The binder covered a helical face of a bacterial heavy-metal-associated domain-containing protein, along with neighbouring loops. This surface combined a hydrophobic patch, a pair of adjacent glutamates and a stretch rich in lysine and arginine. Every structure and outcome described here was computed, and none was checked by experiment.

Target sequence: MKENNISRYAEKKENALMETVVLKVSGMETEKDPKKVRRAAKQFEGVSKVTVNQETGEVEVGFEPPATLNVIKLAIEEEGFTVSE

Starting nanobody (VHH) sequence: QVQLVESGGGLVQAGGSLRLSCVVSGSDISRYFLGWYRQAPGKQRELVAAIFRRGSLYYVDSVKGRFTISKDNAKKTVYLQMNSLKPEDTADYFCNLDSLRSSRDVVWGQGTQVTVSS

In silico complex, binder last:
């Protein structure tokens, strides 16, 4: 009986509105800067996951409405960091 | 404990104006993200206008030129001036403050209903 496994895969696919994007963020020079970036990105309803790699500058953000990528980028930039795609 | 109380909603004819207020207690507001969200029946909540913690402003395209967000730090109050209202602006309006409180389970308040009749 495979319904449970199929249901679990279907549940992962049911987050079709959920997006995951990797942003390139520069300017994270101090050991506290990854926390600032994470906090800025997570302040919006709809942001579920933020993973920061300070060594590469890669910031992975999982989000869904009402959060949008544009608003997340603006928040990170307002904290003094540079965001590229 | 931070509390947010929205007011100023009501019934208004298209083309009219309303001013929403959000009074914050339990925190200052001077260096925090402050946002107004709205949710119409059967639709997802959307961010309408915001003041970022350093003062930058955001407006969703559908309200640019018609809505103005502002704040009074001394009164711990956030405002949304809504001019040239349209029926599609009909929604419950909610204010929100910085992630310091939203890093936990945040319960949205009752909001304030805005109904725009044609």
């Amino acid at each position: 009986m495979k319904e449970n496994n199929i249901s679990r895969y279907a549940e992962k696919k049911e987050n079709a509105l959920m997006e995951t994007v990797v942003l390139k963020v520069s300017g994270m020079e101090t050991e506290k800067d990854p926390k600032k970036v994470r906090r800025a990105a997570k302040q919006f309803e709809g942001v579920s996951k933020v993973t920061v790699n300070q060594e590469t500058g890669e910031v992975e953000v999982g989000f869904e409405p009402p959060a949008t990528l544009n608003v997340i980028k603006l928040a990170i930039e307002e904290e003094g960091f540079t965001v590229s795609e | 404990q931070v509390q947010l109380v929205e007011s100023g909603g009501g019934l208004v004819q298209a083309g009219g104006s309303l001013r929403l207020s959000c009074v914050v207690s339990g925190s200052d507001i001077s260096r925090y993200f402050l946002g107004w969200y709205r949710q119409a029946p059967g639709k997802q909540r959307e961010l309408v206008a915001a003041i970022f913690r350093r003062g930058s402003l955001y407006y969703v395209d559908s309200v640019k030129g018609r809505f103005t967000i502002s704040k009074d730090n001394a009164k711990k109050t956030v405002y949304l001036q809504m001019n040239s209202l349209k029926p599609e602006d009909t929604a419950d309006y909610f204010c929100n403050l910085d992630s310091l409180r939203s890093s936990r389970d945040v319960v949205w308040g009752q909001g304030t209903q805005v109904t725009v009749s044609s």

Residues are numbered sequentially along each chain, without an antibody numbering scheme. At the start, the binder's CDR2 loop laid F52 and Y58 on the hydrophobic patch around target L74, while its residues 53 to 56 engaged target E78 and E79. F33 in CDR1 rested on target F44, and D98 and L100 in CDR3 met target R39. Each variant was built on and compared with the reference, the best design up to that point, beginning with this one.

After R53->S, the predicted affinity for the target was lower. The arginine had formed a salt bridge with target E79 while lying near the like charge of target R39. Serine removed both attraction and repulsion, so the attraction probably mattered more, although the variant could not be placed reliably on the target.

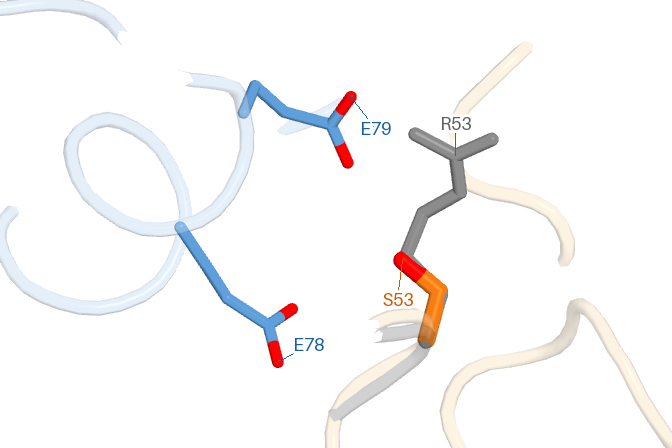
R53->S overlaid on the reference pose near target E78 and E79, with the old side chain gray, the new one orange and target residues blue. Dashes in these pictures mark polar contacts in a single prediction; the text counts only contacts that most of the models share.

According to the prediction, the variant with F52->H, S56->K and Y58->L bound far worse than the reference. F52 had covered target F44, L74, A75 and E78, S56 had hydrogen-bonded to E78, and Y58 had leaned on L74. No dependable pose emerged. A polar histidine may have suited the patch poorly, or lysine may have been too long, but their effects could not be separated.

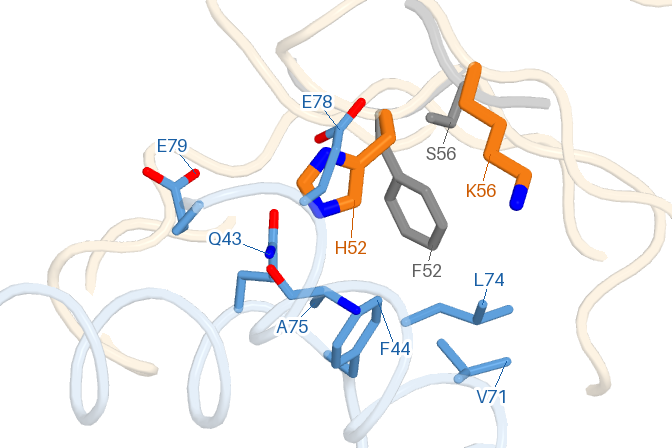
F52->H and S56->K overlaid on the reference pose, with target F44, L74, A75 and E78.

When R54->V was introduced into the reference, modelled binding declined sharply. R54 had lain against target E78, hydrogen-bonded with it and paired with the charge of target E79. The variant's position was uncertain, but a short, uncharged valine could not have supplied that salt bridge.

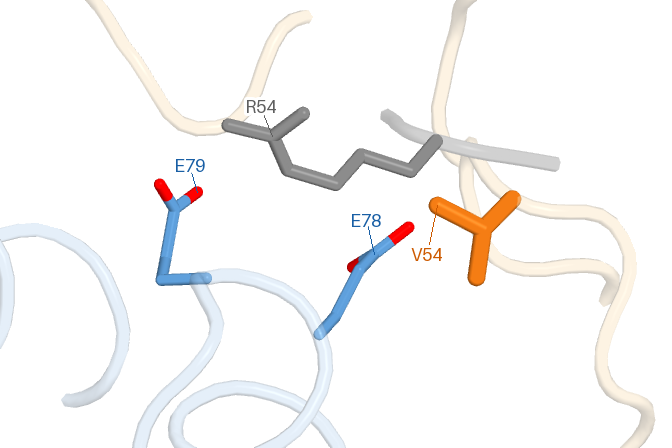
R54->V beside target E78 and E79.

The computed outcome for R54->K, Y58->R and S99->D, set against the reference, was a large loss, with no settled pose. Lysine kept the charge facing target E79 but lacked arginine's broad hydrogen-bonding group. The other substitutions put a charge beside hydrophobic target L74 and another where S99 had only grazed target Q43. Any of these could have contributed.

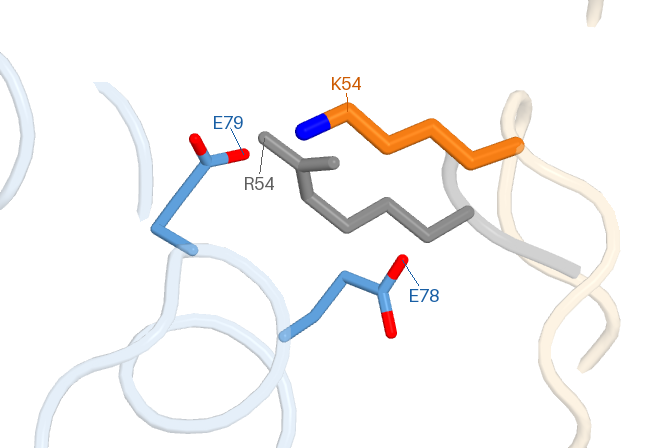
R54->K beside target E78 and E79.

After Y58->F, the expected affinity fell. Tyrosine had rested on target L74, and although phenylalanine kept the ring, the variant could not be positioned with confidence. The missing hydroxyl had no identified partner on the target, so the contacts did not explain the loss.

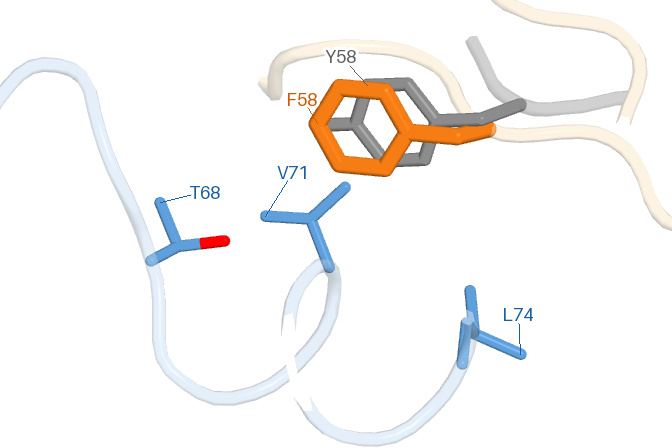
Y58->F near target T68, V71 and L74.

The S103->D variant was predicted to bind far better, and it became the reference. Neither side chain at this CDR3 position touched the target consistently. Instead the binder shifted, and its framework residue Y37 came to rest on target E45 and hydrogen-bond to that residue's backbone. The benefit seemed indirect, perhaps arising from loop shape or from long-range attraction to the target's basic stretch.

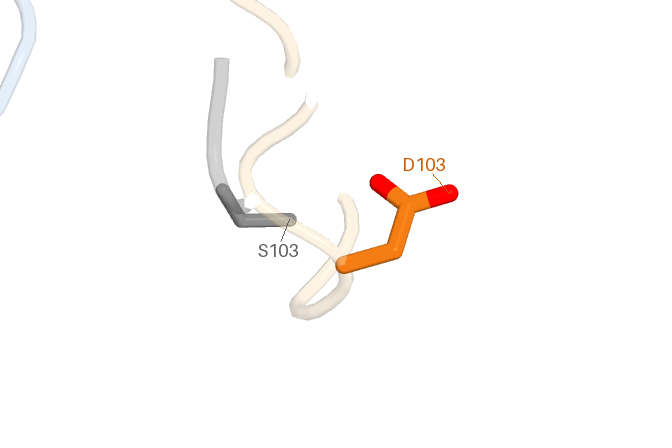
S103->D with the earlier binder overlaid on the new pose and no target residue near enough to draw.

When F33->E, R53->L and L100->W entered the new reference, predicted binding dropped steeply and the pose became uncertain. F33 had lain on target Q43 and F44, R53 had paired with target E79, and the backbone of L100 had hydrogen-bonded to target R39. A charge on a hydrophobic surface, a missing salt bridge and added bulk were all plausible causes.

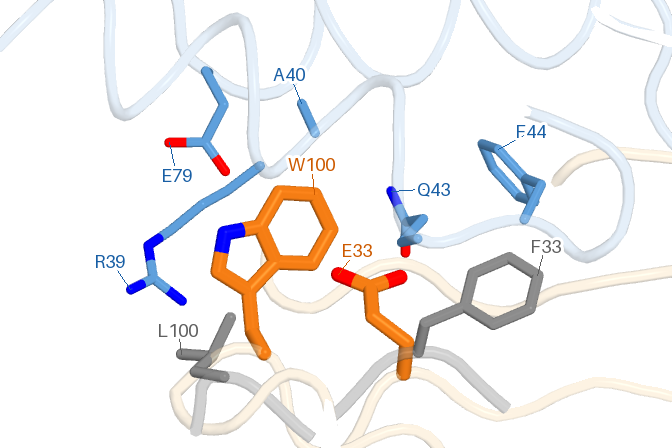
L100->W and F33->E with target R39, A40, Q43 and F44.

For D98->N, R101->G and S102->D together, the modelled outcome was a gain, and all were carried forward. D98 had simply rested against target Q43, whereas asparagine, whose amide can donate a hydrogen bond, engaged its backbone. Position 101 only brushed target R39 before and after. S102 had lacked a steady partner, but D102 formed salt bridges with target K35, R38 and R39. Elsewhere, binder W108 gained a hydrogen bond to target E45 as Y37 let go of it, and binder R104 approached the like charge of target K42. A less positive CDR3 probably suited this basic stretch, though no substitution was tested alone.

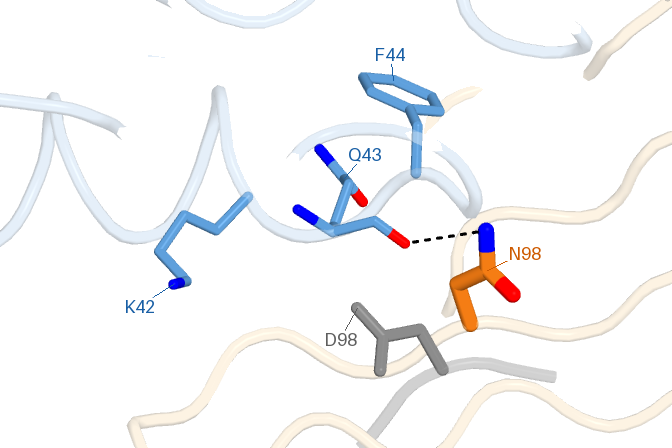
D98->N beside target K42, Q43 and F44.

After Y32->S, the computed affinity was much lower. Neither residue made lasting contact with the target, yet the hydrogen bond from binder W108 to target E45 disappeared. The contacts hardly explained so large a loss; the tyrosine may have supported the binder's own loops.

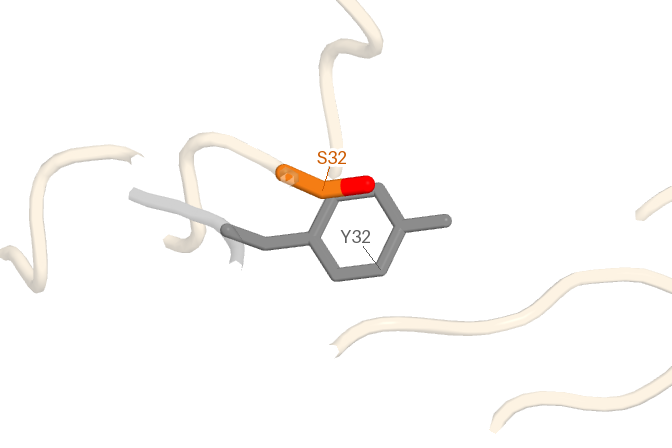
Y32->S, with no target residue close enough to show.

According to the prediction, the R54->N variant bound far worse than the reference. Asparagine still touched and hydrogen-bonded to target E78, but the salt bridges from both R54 and R53 to target E79 vanished, as did the backbone hydrogen bonds from binder G55 and S56 to E78. New packing on target Q43 and F44 did not compensate. Together with the valine result, this suggested that arginine helped seat the whole loop.

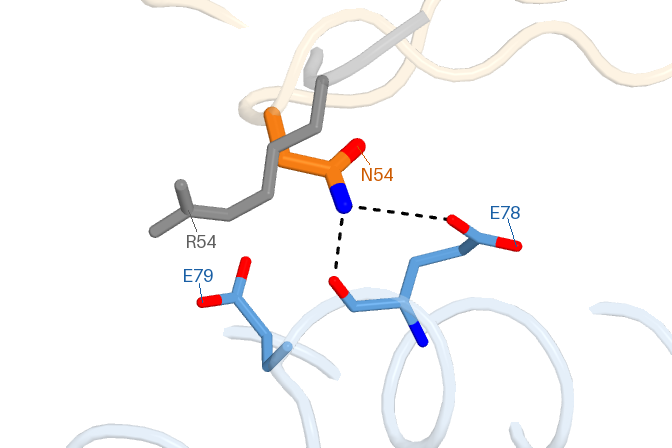
R54->N beside target E78 and E79.

When S56->D, G101->A and D102->K were introduced, expected binding declined greatly. D56 kept the backbone hydrogen bond to target E78 but replaced serine's side-chain bond with a like charge. K102 lost the aspartate's salt bridges to target K35, R38 and R39, while A101, like glycine, scarcely reached R39. Mismatched charges at both sites were the likely explanation.

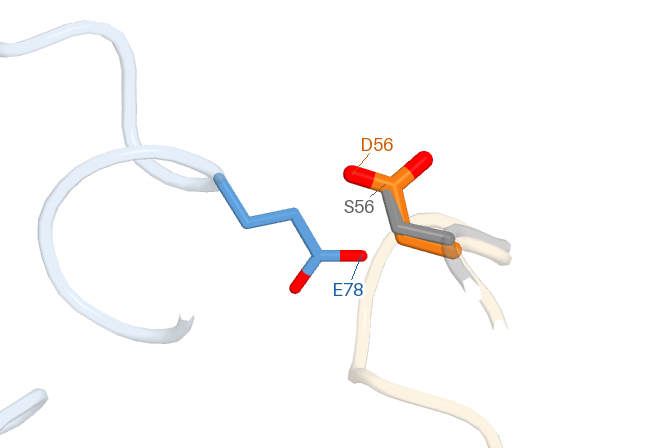
S56->D beside target E78.

The predicted result of G55->E, Y58->L and L100->I was a gain, making this variant the reference. E55 kept the backbone hydrogen bond to target E78, and L58 covered target V71 and L74 as tyrosine had. I100 added target R39 to leucine's contacts with A40 and Q43, and binder F33 and F52 both reached target V71. The group may have improved the hydrophobic fit. Y58->L had also appeared in an earlier losing combination, a reminder that a group's outcome cannot be assigned to each member.

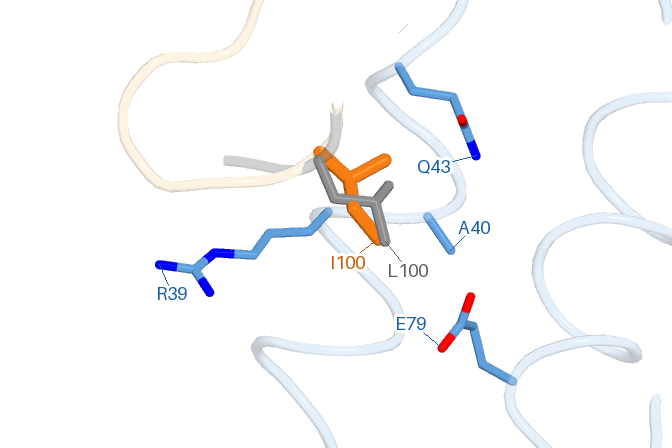
L100->I with target R39, A40 and Q43.

After S56->Y, the modelled affinity was far lower, and no reliable placement was found. Serine had held target E78 through both its backbone and its hydroxyl. Tyrosine carries its hydroxyl at the end of a large ring, which probably could not reproduce that close arrangement.

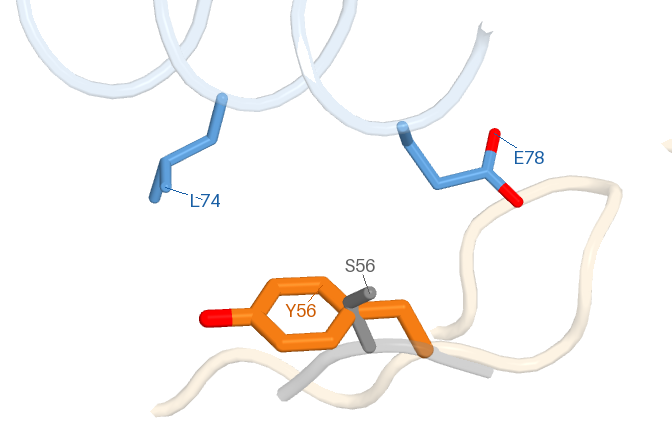
S56->Y near target L74 and E78.

The variant carrying F52->K, S56->V and G101->R was predicted to bind much worse than the reference, and its pose was unresolved. Lysine replaced the ring spanning target V71, L74, A75 and E78, valine removed the hydroxyl that bonded to E78, and arginine restored a positive charge near target R39. Each was a plausible liability, but their shares remained unknown.

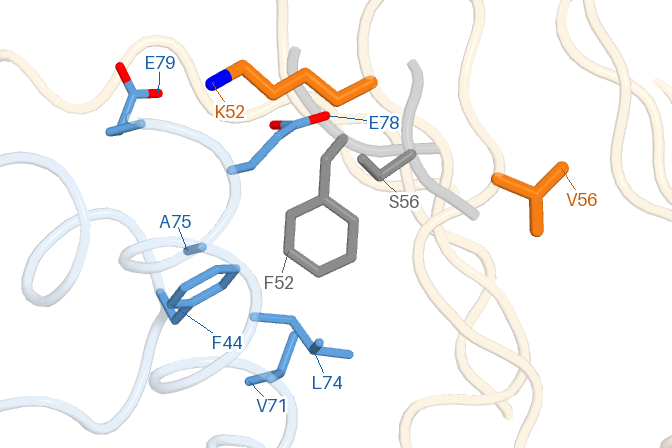
F52->K and S56->V overlaid on the reference pose, with target V71, L74, A75 and E78.

When R54->N, E55->R and R104->W were made together, computed binding fell heavily, leaving no trustworthy pose. R54 had bridged to target E79, the E55 backbone had bonded to target E78, and R104 had lain against target K42. R54->N had already been costly alone and may have been enough here; the new arginine next door did not rescue the variant.

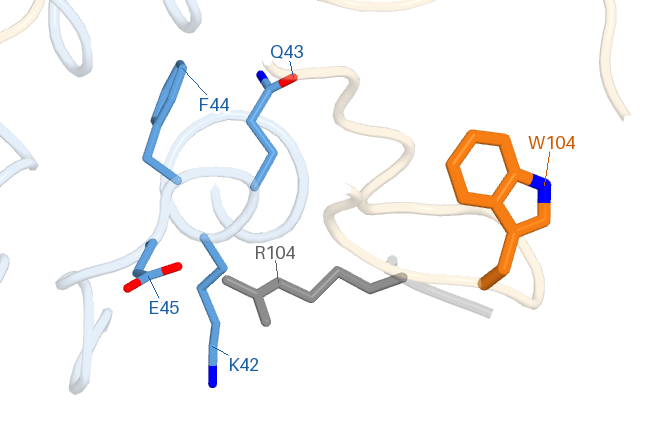
R104->W overlaid on the reference pose, near target K42, Q43, F44 and E45.

The expected binding outcome for E55->D was roughly a wash, so the reference kept E55. Both residues hydrogen-bonded to target E78 through the backbone, which probably explained why shortening the side chain mattered little.

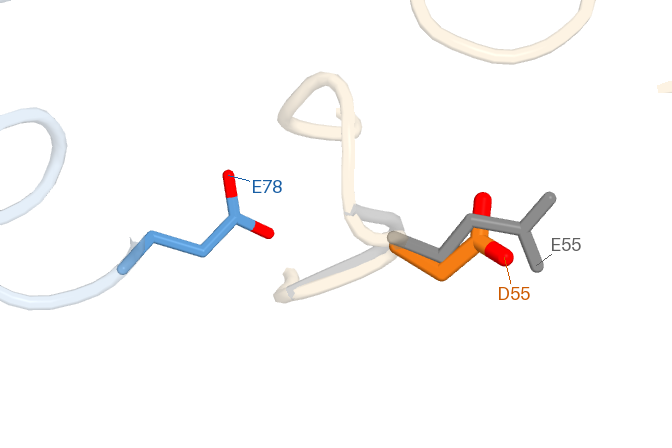
E55->D beside target E78.

After F33->Y, the predicted affinity was about the same, and F33 stayed. Either ring lay on target F44 and V71, so the hydroxyl seemed to be tolerated. Added contacts from binder F52 to target F44 and from binder S56 to target L74 brought no clear benefit.

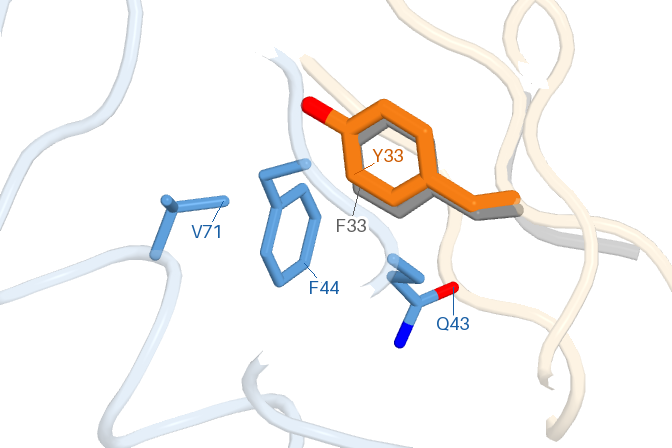
F33->Y with target Q43, F44 and V71.

According to the prediction, the F52->Y variant bound far worse than the reference. Tyrosine still lay on target L74, A75 and E78, but exchanged packing on target V71 for a hydrogen bond to its backbone. Binder D102 also lost its salt bridge to target R39. The new bond may not have repaid the cost of fitting a polar group into the hydrophobic patch.

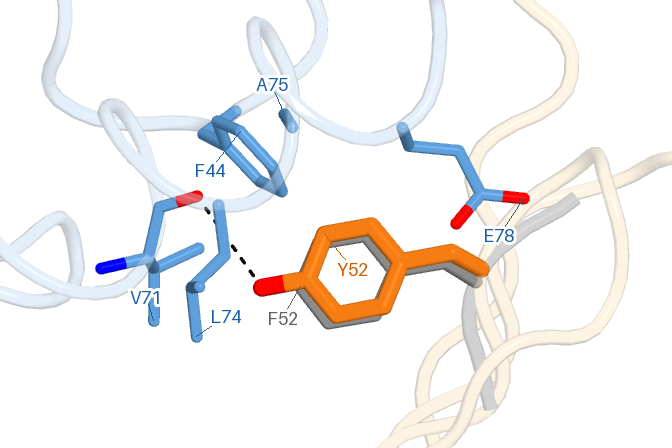
F52->Y with target F44, V71, L74, A75 and E78.

The best design overall therefore carried G55->E, Y58->L, D98->N, L100->I, R101->G, S102->D and S103->D. Its interface was modelled with confidence, and it was predicted to bind far better than the starting nanobody.

Final sequence: QVQLVESGGGLVQAGGSLRLSCVVSGSDISRYFLGWYRQAPGKQRELVAAIFRRESLLYVDSVKGRFTISKDNAKKTVYLQMNSLKPEDTADYFCNLNSIGDDRDVVWGQGTQVTVSS

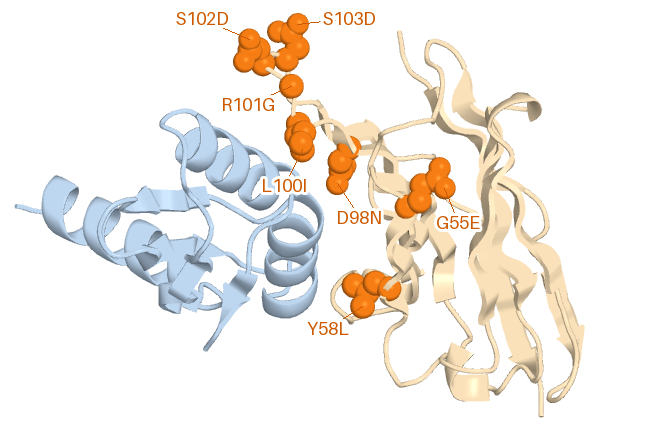
The final complex, with the target pale blue, the binder pale orange and side chains that differ from the start as orange spheres.

The predictions favored a binder that matched each part of this surface. Opposite target E78 and E79, they favored arginines at binder positions 53 and 54 and a small, hydrogen-bonding serine at 56, while position 55 worked through its backbone and accepted either acid. Over target F44, V71, L74 and A75, they favored phenylalanine at binder position 52 and either phenylalanine or tyrosine at 33, with leucine serving at 58 in the best combination. Toward the basic stretch around target K35 and R39, they favored a more acidic CDR3: D103 helped on its own without steady contact, while N98, I100, G101 and the salt-bridging D102 arrived within improving groups.

The changes to avoid, by these predictions, were removing either CDR2 arginine, adding a hydroxyl at binder position 52, placing a bulky ring at 56, using phenylalanine at 58 and shrinking Y32 to serine despite its lack of steady contact. The combined substitutions also argued, less directly, against charges on the hydrophobic patch, an acid at 56 and a positive charge at 102.